Designing an antibody against a Streptomyces S1 motif domain-containing protein

The target, an S1 motif domain-containing protein from Streptomyces, has this sequence: MSMSNDEFDVVITLVSTVGVMVEAQGFEGFVDLRKHPSWWDGADSPQIGDRLHVVVLDDSRTPPRLSALQDDIEISRRARGGGP

The starting antibody Fv, numbered sequentially along each chain, is: VH: QVQLLESGGKLVKPGGSLRLSCAASGFTFSSYPMIWIRQAPGKGLEWISYINNGGSLKIYADSLMGRFTISRDNAKNSLYLQMNSLRTEDTAVYYCARVSGYDDGDNGGHSDLGHWGQGTLVTVSS VL: DIVMTQSPLSLPVTPGEPASISCRSSQSRYAKFLKLFFEWYLQKPGQSPQLLIYLASNRASGVPDRFSGSGSGTDFTLKISRVEAEDAGVYYCMQSIQLPLTFGGGTKVEIK

In silico complex, binder last:
């Protein structure tokens, strides 16, 4: 779910071979493993209970697809900050 | 013509160590995550470990209690499983499998094990 | 760990007859997404497992159309519309929504 900005703080609730399920109050989402820092930077493996800051990539899917990569967050901020 | 070929399985004594290899061909090995799965004689399938395409993310079944290490060498198209402190309950056929179903076109969120090796038998016995 | 319960455990089938295998998952919290992480595998005698169905209902490449998968929530079914001799083996369901990956106990299909 998107809010007034497309960023959320979420908690990992499941870890799979392709990504993690995450939740915030009233919201469920999915972060592909390639959209988690551990894929690229050798960060700690994702674990249930980890907190993540995420941005919505695609809210047309169920569950919505999110990214925890800083580059994706920065791209989204620039797209929103470019304004009408 | 994706091919995966495990090797290195043999008879070892309890407490021993063994390294398994899985040679990959027919695809861009460095683009795919890989897993190890084992099957004890007459039993079902048990997942052991996962490694991402670059080797930076490694995940293990808790039942291994830190005794096994997954690794890969993308220049050699090879996947490895280092097994230490072997026990009789580790006796199994060990399979490597390619994790498929990642799709840059956003079909992510599924995984499937479309290609398996033939397996290599590890027997742990006194 | 998510338990995958298959039934029946053994399924003798006359050639040309249909077969049906059930799999139930203990995953309740995310059952509505489970079909995205649900697969069927066949292990023929003396062979390694091979993928039959992914995403609960999609046939893998080269799988004949007599195989069909269905289901949602926690309950999934594999059907073979007309069993052939080459279909003999042990069928496994598998979930990948949560580590550890877990397989069902298997259904041994025997051709009579």
């Amino acid at each position: 779910m998107s809010m007034s900005n497309d960023e959320f703080d979420v908690v990992i609730t499941l870890v799979s071979t392709v990504g993690v399920m995450v939740e915030a109050q009233g919201f469920e989402g999915f972060v592909d493993l390639r959209k988690h820092p551990s894929w690229w930077d050798g960060a700690d493996s994702p674990q249930i209970g980890d907190r993540l800051h995420v941005v919505v990539l695609d809210d047309s899917r169920t569950p919505p697809r999110l990214s925890a990569l800083q580059d994706d967050i920065e791209i989204s901020r620039r797209a929103r900050g470019g304004g009408p | 013509q994706v091919q995966l070929l495990e090797s290195g399985g043999k008879l070892v004594k309890p407490g021993g160590s063994l390294r398994l290899s899985c040679a990959a061909s027919g695809f861009t090995f460095s683009s795919y995550p890989m897993i190890w799965i084992r099957q004890a004689p007459g039993k079902g399938l048990e997942w052991i470990s996962y490694i991402n395409n670059g080797g930076s993310l490694k995940i293990y079944a808790d039942s291994l209690m830190g005794r096994f290490t997954i690794s890969r060498d993308n220049a050699k198209n090879s996947l490895y499983l280092q097994m230490n402190s072997l026990r009789t309950e580790d006796t199994a056929v060990y399979y490597c499998a390619r994790v498929s179903g990642y799709d840059d076109g956003d079909n992510g969120g599924h995984s499937d094990l479309g290609h398996w090796g033939q397996g290599t038998l590890v027997t742990v016995s006194s | 760990d998510i338990v995958m319960t298959q039934s029946p455990l053994s399924l003798p089938v006359t050639p040309g007859e249909p077969a049906s295998i059930s799999c139930r998952s203990s995953q309740s919290r995310y059952a509505k997404f489970l079909k995205l992480f649900f697969e069927w595998y066949l292990q023929k005698p003396g062979q390694s497992p091979q993928l039959l169905i992914y995403l609960a209902s999609n046939r893998a490449s080269g799988v004949p159309d007599r195989f069909s998968g269905s289901g949602s929530g926690t309950d999934f079914t594999l059907k073979i519309s007309r069993v052939e001799a080459e279909d003999a083996g042990v069928y496994y369901c598998m979930q990948s929504i949560q580590l550890p990956l877990t397989f069902g106990g298997g259904t041994k299909v025997e051709i009579k």

All structures and binding outcomes here are computational predictions, and none has been measured.

1. What does light Leu99Phe do? The leucine, in CDR-L3, rests against target Val15, Ser16 and Thr17, and its backbone hydrogen bonds to that of Val15. The mutant is expected to be a stronger binder and becomes the parent. Phenylalanine covers the same stretch, although the backbone bond drops out and light Tyr30 no longer leans on target Glu23. The broader nonpolar ring probably fits this surface more closely.

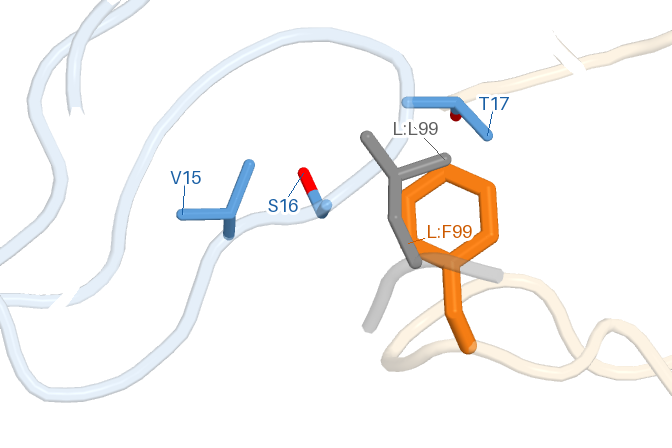
Light Leu99Phe is shown beside target Val15, Ser16 and Thr17, with the old side chain gray, the new one orange and the target's residues blue. The close-ups each come from a single predicted structure, whose polar contacts are dashed; only those that persist from model to model count as bonds in the text.

2. How does light Tyr30Arg fare? This CDR-L1 tyrosine hydrogen bonds to target Thr13 and Glu23 and lies against Leu14 and Met21. A weaker binder is expected, so the parent stays. Arginine keeps the Thr13 bond and the Leu14 contact and forms salt bridges with Glu23 and Glu28, but it leaves Met21. Pairing charges on an exposed surface may not repay the loss of a ring that offers both packing and hydrogen bonding.

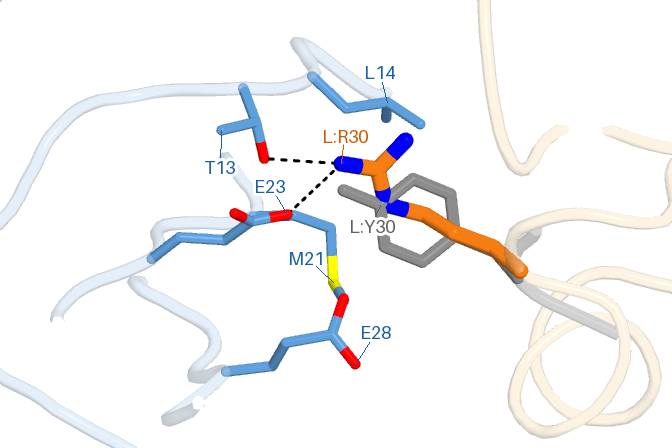
Light Tyr30Arg is shown with target Thr13, Leu14, Met21, Glu23 and Glu28.

3. What follows from light Phe99Gln, which exchanges the ring covering target Val15, Ser16 and Thr17 for a flexible amide? The mutant is expected to be a weaker binder and is set aside. Glutamine restores the backbone bond to Val15 and adds a bond to the Ser16 backbone, yet it loses touch with Thr17, and heavy Ser111 loses its own bond to that threonine. Nonpolar coverage seems to matter more here than extra hydrogen bonds.

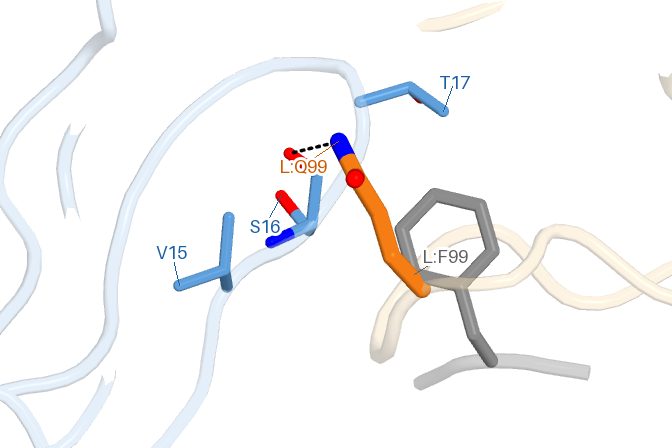
Light Phe99Gln is shown with target Val15, Ser16 and Thr17.

4. And light Phe99Tyr, which adds only a hydroxyl to the ring lying over target Val15, Ser16 and Thr17? This is expected to be a far weaker binder, and phenylalanine stays. The complex cannot be modelled reliably, so there are no contacts to explain the drop. The hydroxyl may lack room or a hydrogen bonding partner, but that is conjecture.

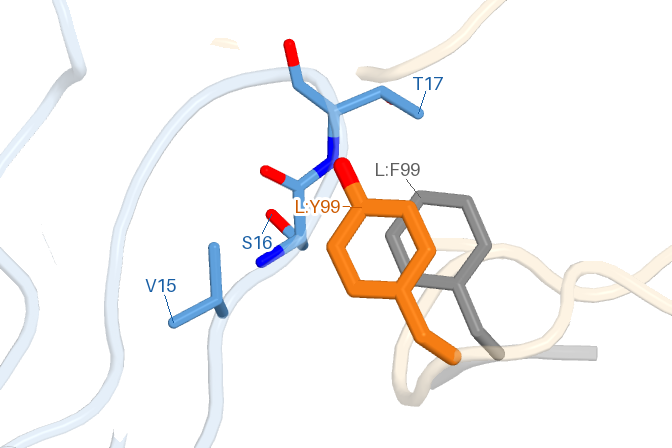
Light Phe99Tyr is shown at target Val15, Ser16 and Thr17.

5. What happens with heavy Tyr102Trp? The tyrosine, in CDR-H3, touches target Val18, Asp32 and Arg34. Predicted binding is about the same, and the parent is kept. Tryptophan holds on to Val18 and Arg34 but not Asp32, while heavy Ser56 gains a hydrogen bond to target Ser45. Either aromatic ring appears to serve, with no evident reward for the larger one.

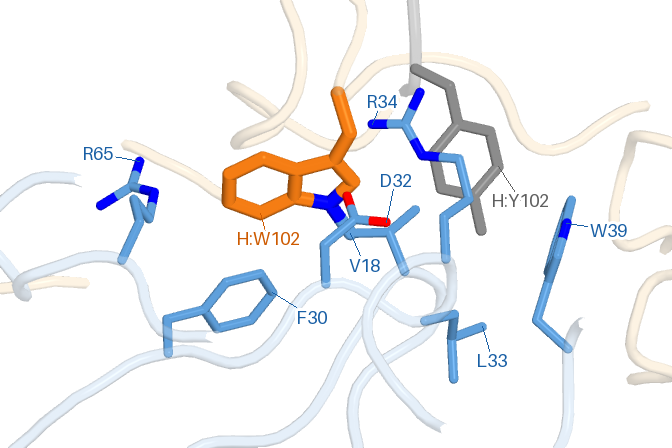
Heavy Tyr102Trp is shown among target Val18, Phe30, Asp32, Leu33, Arg34, Trp39 and Arg65.

6. What comes of heavy Gly101Met + heavy Gly105Pro + light Ile97Leu? Neither CDR-H3 glycine has a lasting contact with the target, and the CDR-L3 isoleucine only grazes target Leu14, Val15 and Ser16. The mutant is expected to bind much like the parent and is not adopted. Methionine reaches target Val18, Arg34 and Trp39, proline finds no partner, and leucine stays at the margin. Heavy Gly108 loses its backbone bond to target Arg61, so gains and losses may cancel.

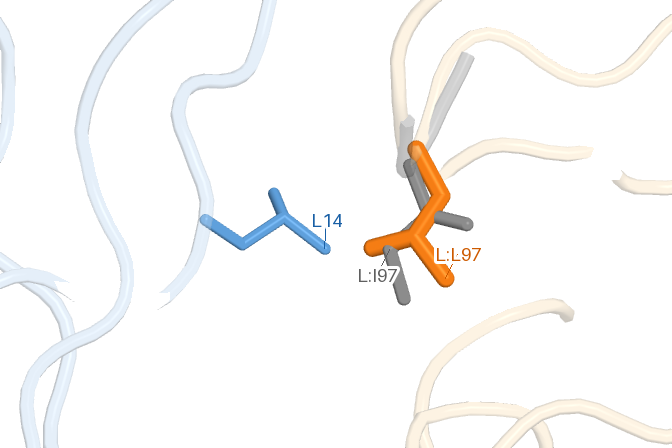
Light Ile97Leu is shown next to target Leu14.

7. How about heavy Gly105Pro + heavy Gly108Leu + light Asn58Lys? Of the original residues, only Gly108 consistently engages the target, through a backbone hydrogen bond to Arg61. The combination is expected to be a weaker binder and is dropped. The backbone of heavy Leu108 bonds to target Arg65 instead, while the proline and the CDR-L2 lysine stay out of contact. Replacing both glycines may restrict the shapes CDR-H3 can take, though no single mutation can be blamed.

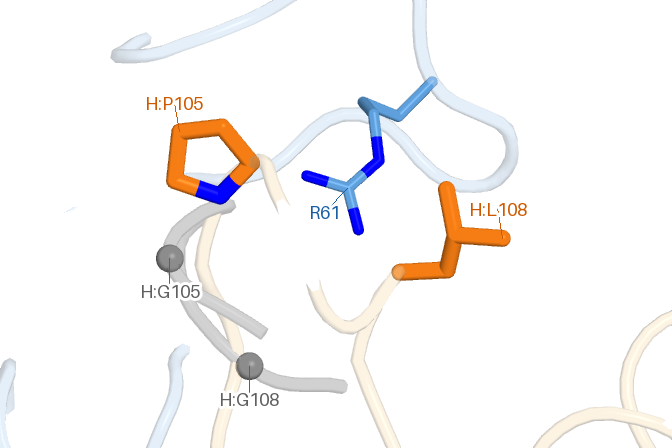
Heavy Gly108Leu and Gly105Pro are shown with target Arg61, the old binder laid onto the new pose.

8. What is the effect of heavy Ser31Asn + heavy Tyr50Trp + heavy Asn107Tyr? Ser31, in CDR-H1, touches target Trp39; Tyr50, in CDR-H2, rests on target Thr17 and bonds to its backbone; and Asn107, in CDR-H3, meets target Leu57 and Arg65. The prediction is a weaker binder, leaving the parent in place. The new tryptophan and tyrosine keep the old contacts and reach target Leu33 and Asp58 respectively, but Asn31 lets go of Trp39. That loss or the added bulk could be responsible.

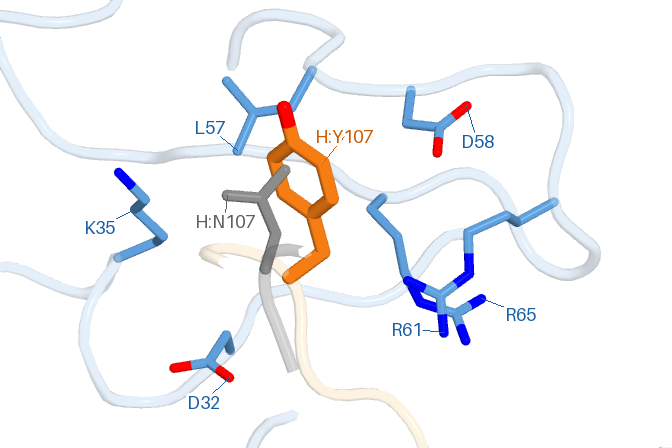
Heavy Asn107Tyr is shown with target Asp32, Lys35, Leu57, Asp58, Arg61 and Arg65.

9. Does light Ser96Gly make a difference, given that this CDR-L3 serine only brushes target Ser16 and Thr17? The mutant is expected to be a weaker binder, so serine stays. Glycine brushes the same residues, and the contacts do not explain the result. Its greater flexibility may loosen the loop that presents light Phe99.

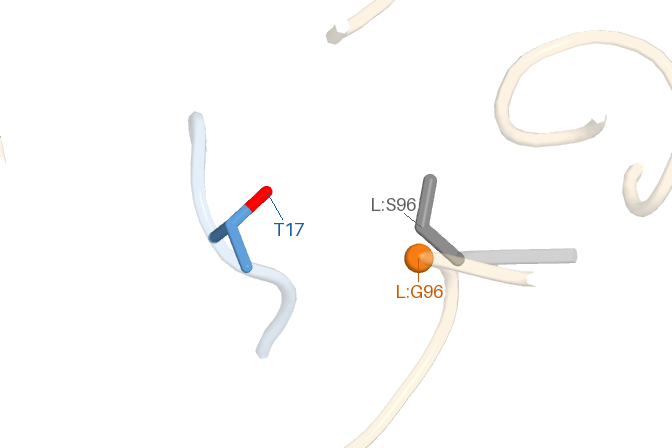
Light Ser96Gly is shown beside target Thr17.

10. What about light Phe99Glu, which puts a negative charge in place of the ring against target Val15, Ser16 and Thr17? A far weaker binder is expected, and the mutation is discarded. Glutamate keeps just a glancing contact with Val15, and a new contact between heavy Pro33 and target Trp39 does not compensate. This uncharged stretch probably offers a carboxylate little in return for giving up water.

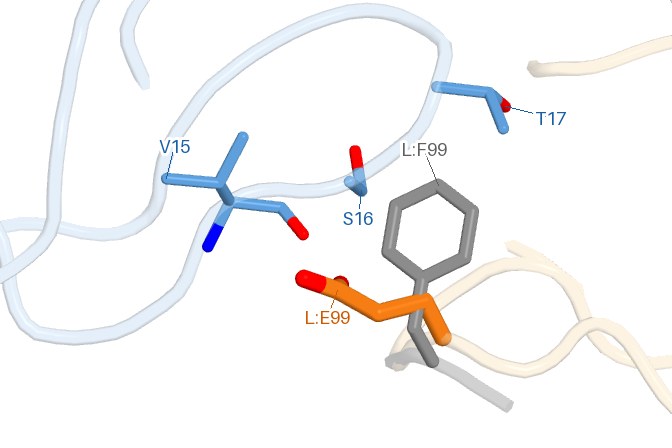
Light Phe99Glu is shown with target Val15, Ser16 and Thr17.

11. Where does light Phe38Leu + light Asn58Lys + light Ile97Leu lead? Phe38 and Asn58 have no regular partner on the target, and Ile97 skims target Leu14, Val15 and Ser16. Expected binding is essentially unchanged, and so is the parent. Leu97 settles against Leu14, while the other two positions remain out of contact. These conservative or peripheral changes seem to leave the main interface alone.

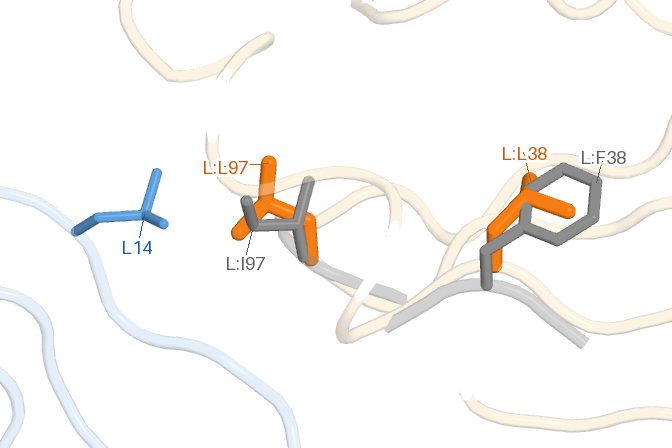
Light Ile97Leu and Phe38Leu are shown with target Leu14.

12. What results from heavy Tyr32Arg + light Tyr30Pro + light Phe33Pro? The heavy tyrosine makes no consistent target contact. In CDR-L1, Tyr30 bonds to target Thr13 and Glu23 and touches Leu14 and Met21, while Phe33 lies against target Met21, Glu28, Thr62 and Pro63. This mutant is expected to be a far weaker binder and goes no further. No dependable arrangement of the complex emerges. The prolines plausibly strip away aromatic packing and distort the loop, though the arginine may also contribute.

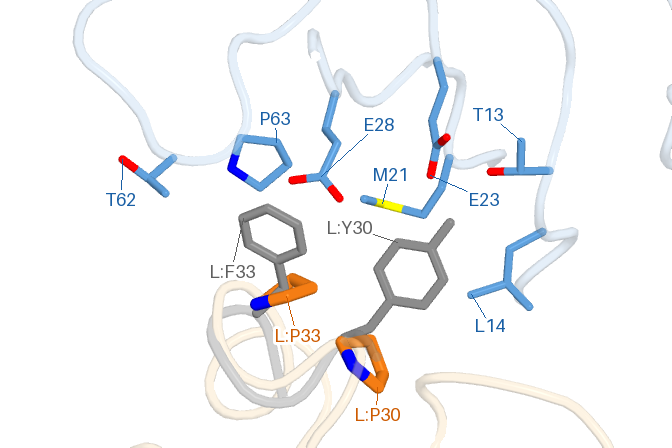
Light Tyr30Pro and Phe33Pro, laid onto the earlier design's pose, are shown with target Thr13, Leu14, Met21, Glu23, Glu28, Thr62 and Pro63.

13. What does heavy Asn107Lys bring to a position that touches target Leu57 and Arg65? The mutant is expected to bind about as well as the parent, which is retained. Lysine trades those contacts for a salt bridge with target Asp58, and heavy Tyr102 picks up target Trp39. The exchange looks roughly even, perhaps because water competes for an exposed charge pair.

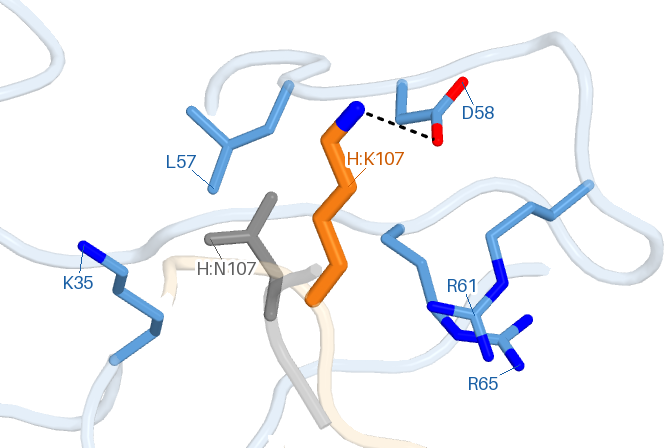
Heavy Asn107Lys is shown with target Lys35, Leu57, Asp58, Arg61 and Arg65.

14. How does heavy Asn53Asp + heavy Gly101Met + heavy Gly108Leu turn out? Asn53, in CDR-H2, rests on target Trp39, Gly101 has no stable partner, and the Gly108 backbone bonds to target Arg61. The result is expected to be a far stronger binder and becomes the parent. Asp53 keeps Trp39 and forms a salt bridge with target Arg34, Met101 meets target Val18, and Leu108 lies against target Phe30 and Pro63. The antibody also shifts: heavy Asn52 and Ser56 gain bonds to the Trp39 backbone, Asn52 nestles against that residue, heavy Tyr50 leaves target Thr17, and heavy Ser111 leaves Val18. Charge pairing and new nonpolar contacts probably cooperate. Met101 and Leu108 each appeared earlier in combinations that brought no gain, but none of the three mutations is tested alone, so the credit belongs to the set.

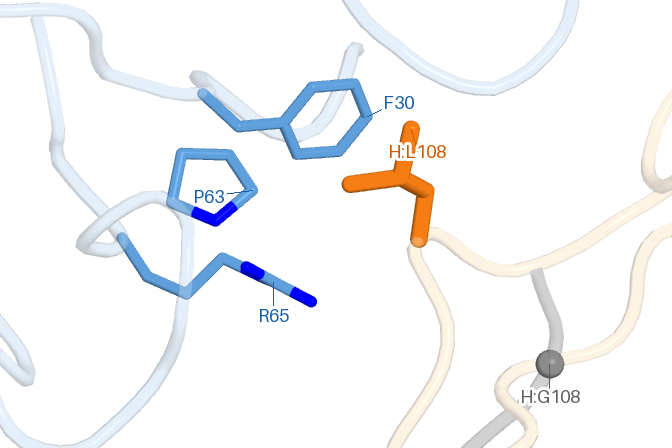
Heavy Gly108Leu is shown with target Phe30, Pro63 and Arg65, the old binder laid onto the new pose.

15. What happens on making heavy Leu57Thr + heavy Asn107Tyr + light Ile97Gln? In this parent, the CDR-H2 leucine touches target Leu33, Ser38, Trp39 and Ser45, the Asn107 backbone bonds to target Arg61 and Arg65, and Ile97 rests on target Leu14. The mutant is expected to be a far weaker binder and is not kept. Threonine touches and bonds to Ser45 alone, tyrosine gives up the arginines for target Leu57 and Asp58, and glutamine stays on Leu14. Heavy Ser56, Gly105 and Leu108 also lose their holds on target Ser38, Arg61 and Pro63, respectively. Both heavy loops seem to loosen, though the mutations' shares cannot be separated.

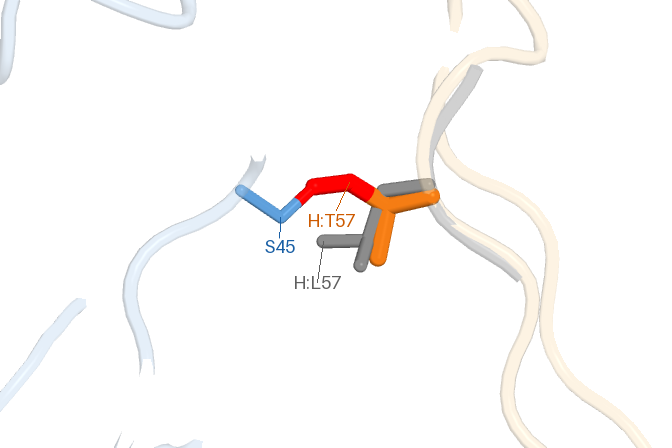
Heavy Leu57Thr is shown with target Ser45, the old binder laid onto the new pose.

16. How does light Ser96Phe compare, now that the serine sits against target Thr17 and forms a backbone-to-backbone hydrogen bond with it? A weaker binder is expected, so the parent stands. Phenylalanine touches Thr17 without that bond; heavy Ser56 also loses its bond to target Ser38, and light Phe37 leaves target Ser16. Taken with the glycine result, this suggests that serine supports a loop shape that neither a more flexible nor a bulkier residue preserves.

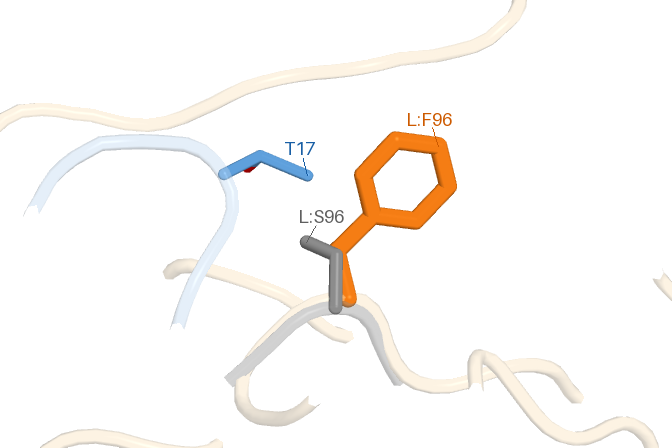
Light Ser96Phe is shown beside target Thr17.

17. What does heavy Asp106Gln change, at a CDR-H3 position that only grazes target Arg61? Little difference in binding is predicted, and the parent is kept. Glutamine is just as marginal. Nearby, heavy Leu108 reaches target Met21, and heavy Asp103 gains a salt bridge with target Arg65 but approaches the like-charged target Asp32. These effects may offset one another.

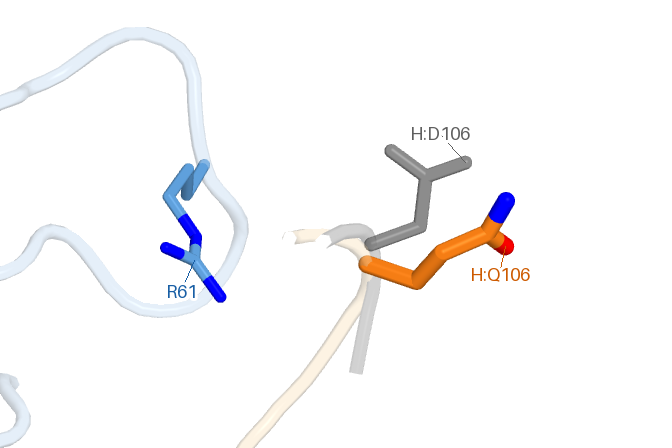
Heavy Asp106Gln is shown near target Arg61.

The best design comes from step 14 and carries light Leu99Phe + heavy Asn53Asp + heavy Gly101Met + heavy Gly108Leu. Its interface is modelled with confidence, and it is expected to be a far stronger binder than the starting antibody.

Its sequence is: VH: QVQLLESGGKLVKPGGSLRLSCAASGFTFSSYPMIWIRQAPGKGLEWISYINDGGSLKIYADSLMGRFTISRDNAKNSLYLQMNSLRTEDTAVYYCARVSMYDDGDNLGHSDLGHWGQGTLVTVSS VL: DIVMTQSPLSLPVTPGEPASISCRSSQSRYAKFLKLFFEWYLQKPGQSPQLLIYLASNRASGVPDRFSGSGSGTDFTLKISRVEAEDAGVYYCMQSIQFPLTFGGGTKVEIK

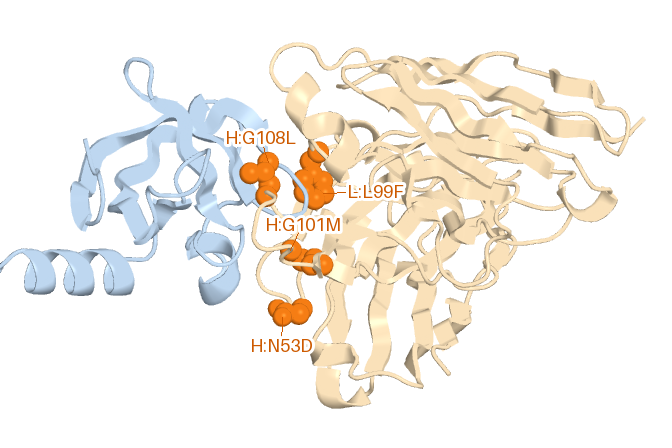
The whole final complex is shown with the target pale blue, the binder pale orange and the side chains that differ from the start as orange spheres.

On the light chain, the predictions favor a nonpolar ring at position 99 over target Val15, Ser16 and Thr17, and in the final model Phe99 also makes the backbone bond to Val15. They favor serine at 96 beside target Thr17, and tyrosine at 30 against target Thr13, Leu14 and Met21. Next door, light Arg29 pairs with target Glu23 and Glu28.

On the heavy chain, they favor, as a set, an acid at 53 facing target Arg34 and nonpolar side chains at 101 and 108 covering target Val18, Phe30 and Pro63. Small polar residues at heavy 52 and 56 bond to the backbone of the target helix around Trp39, with heavy Leu57 resting alongside, while the CDR-H3 backbone holds target Arg61 and Arg65. Heavy 102 tolerates tyrosine or tryptophan, and heavy 106 aspartate or glutamine.

The predictions argue against glutamine, glutamate or even tyrosine at light 99, glycine or a bulky ring at light 96, and arginine at light 30. Prolines in CDR-L1, threonine at heavy 57 and tyrosine at heavy 107 also warrant caution, though they appear only in combinations. Above all, they discourage trading close nonpolar packing for an extra hydrogen bond or salt bridge.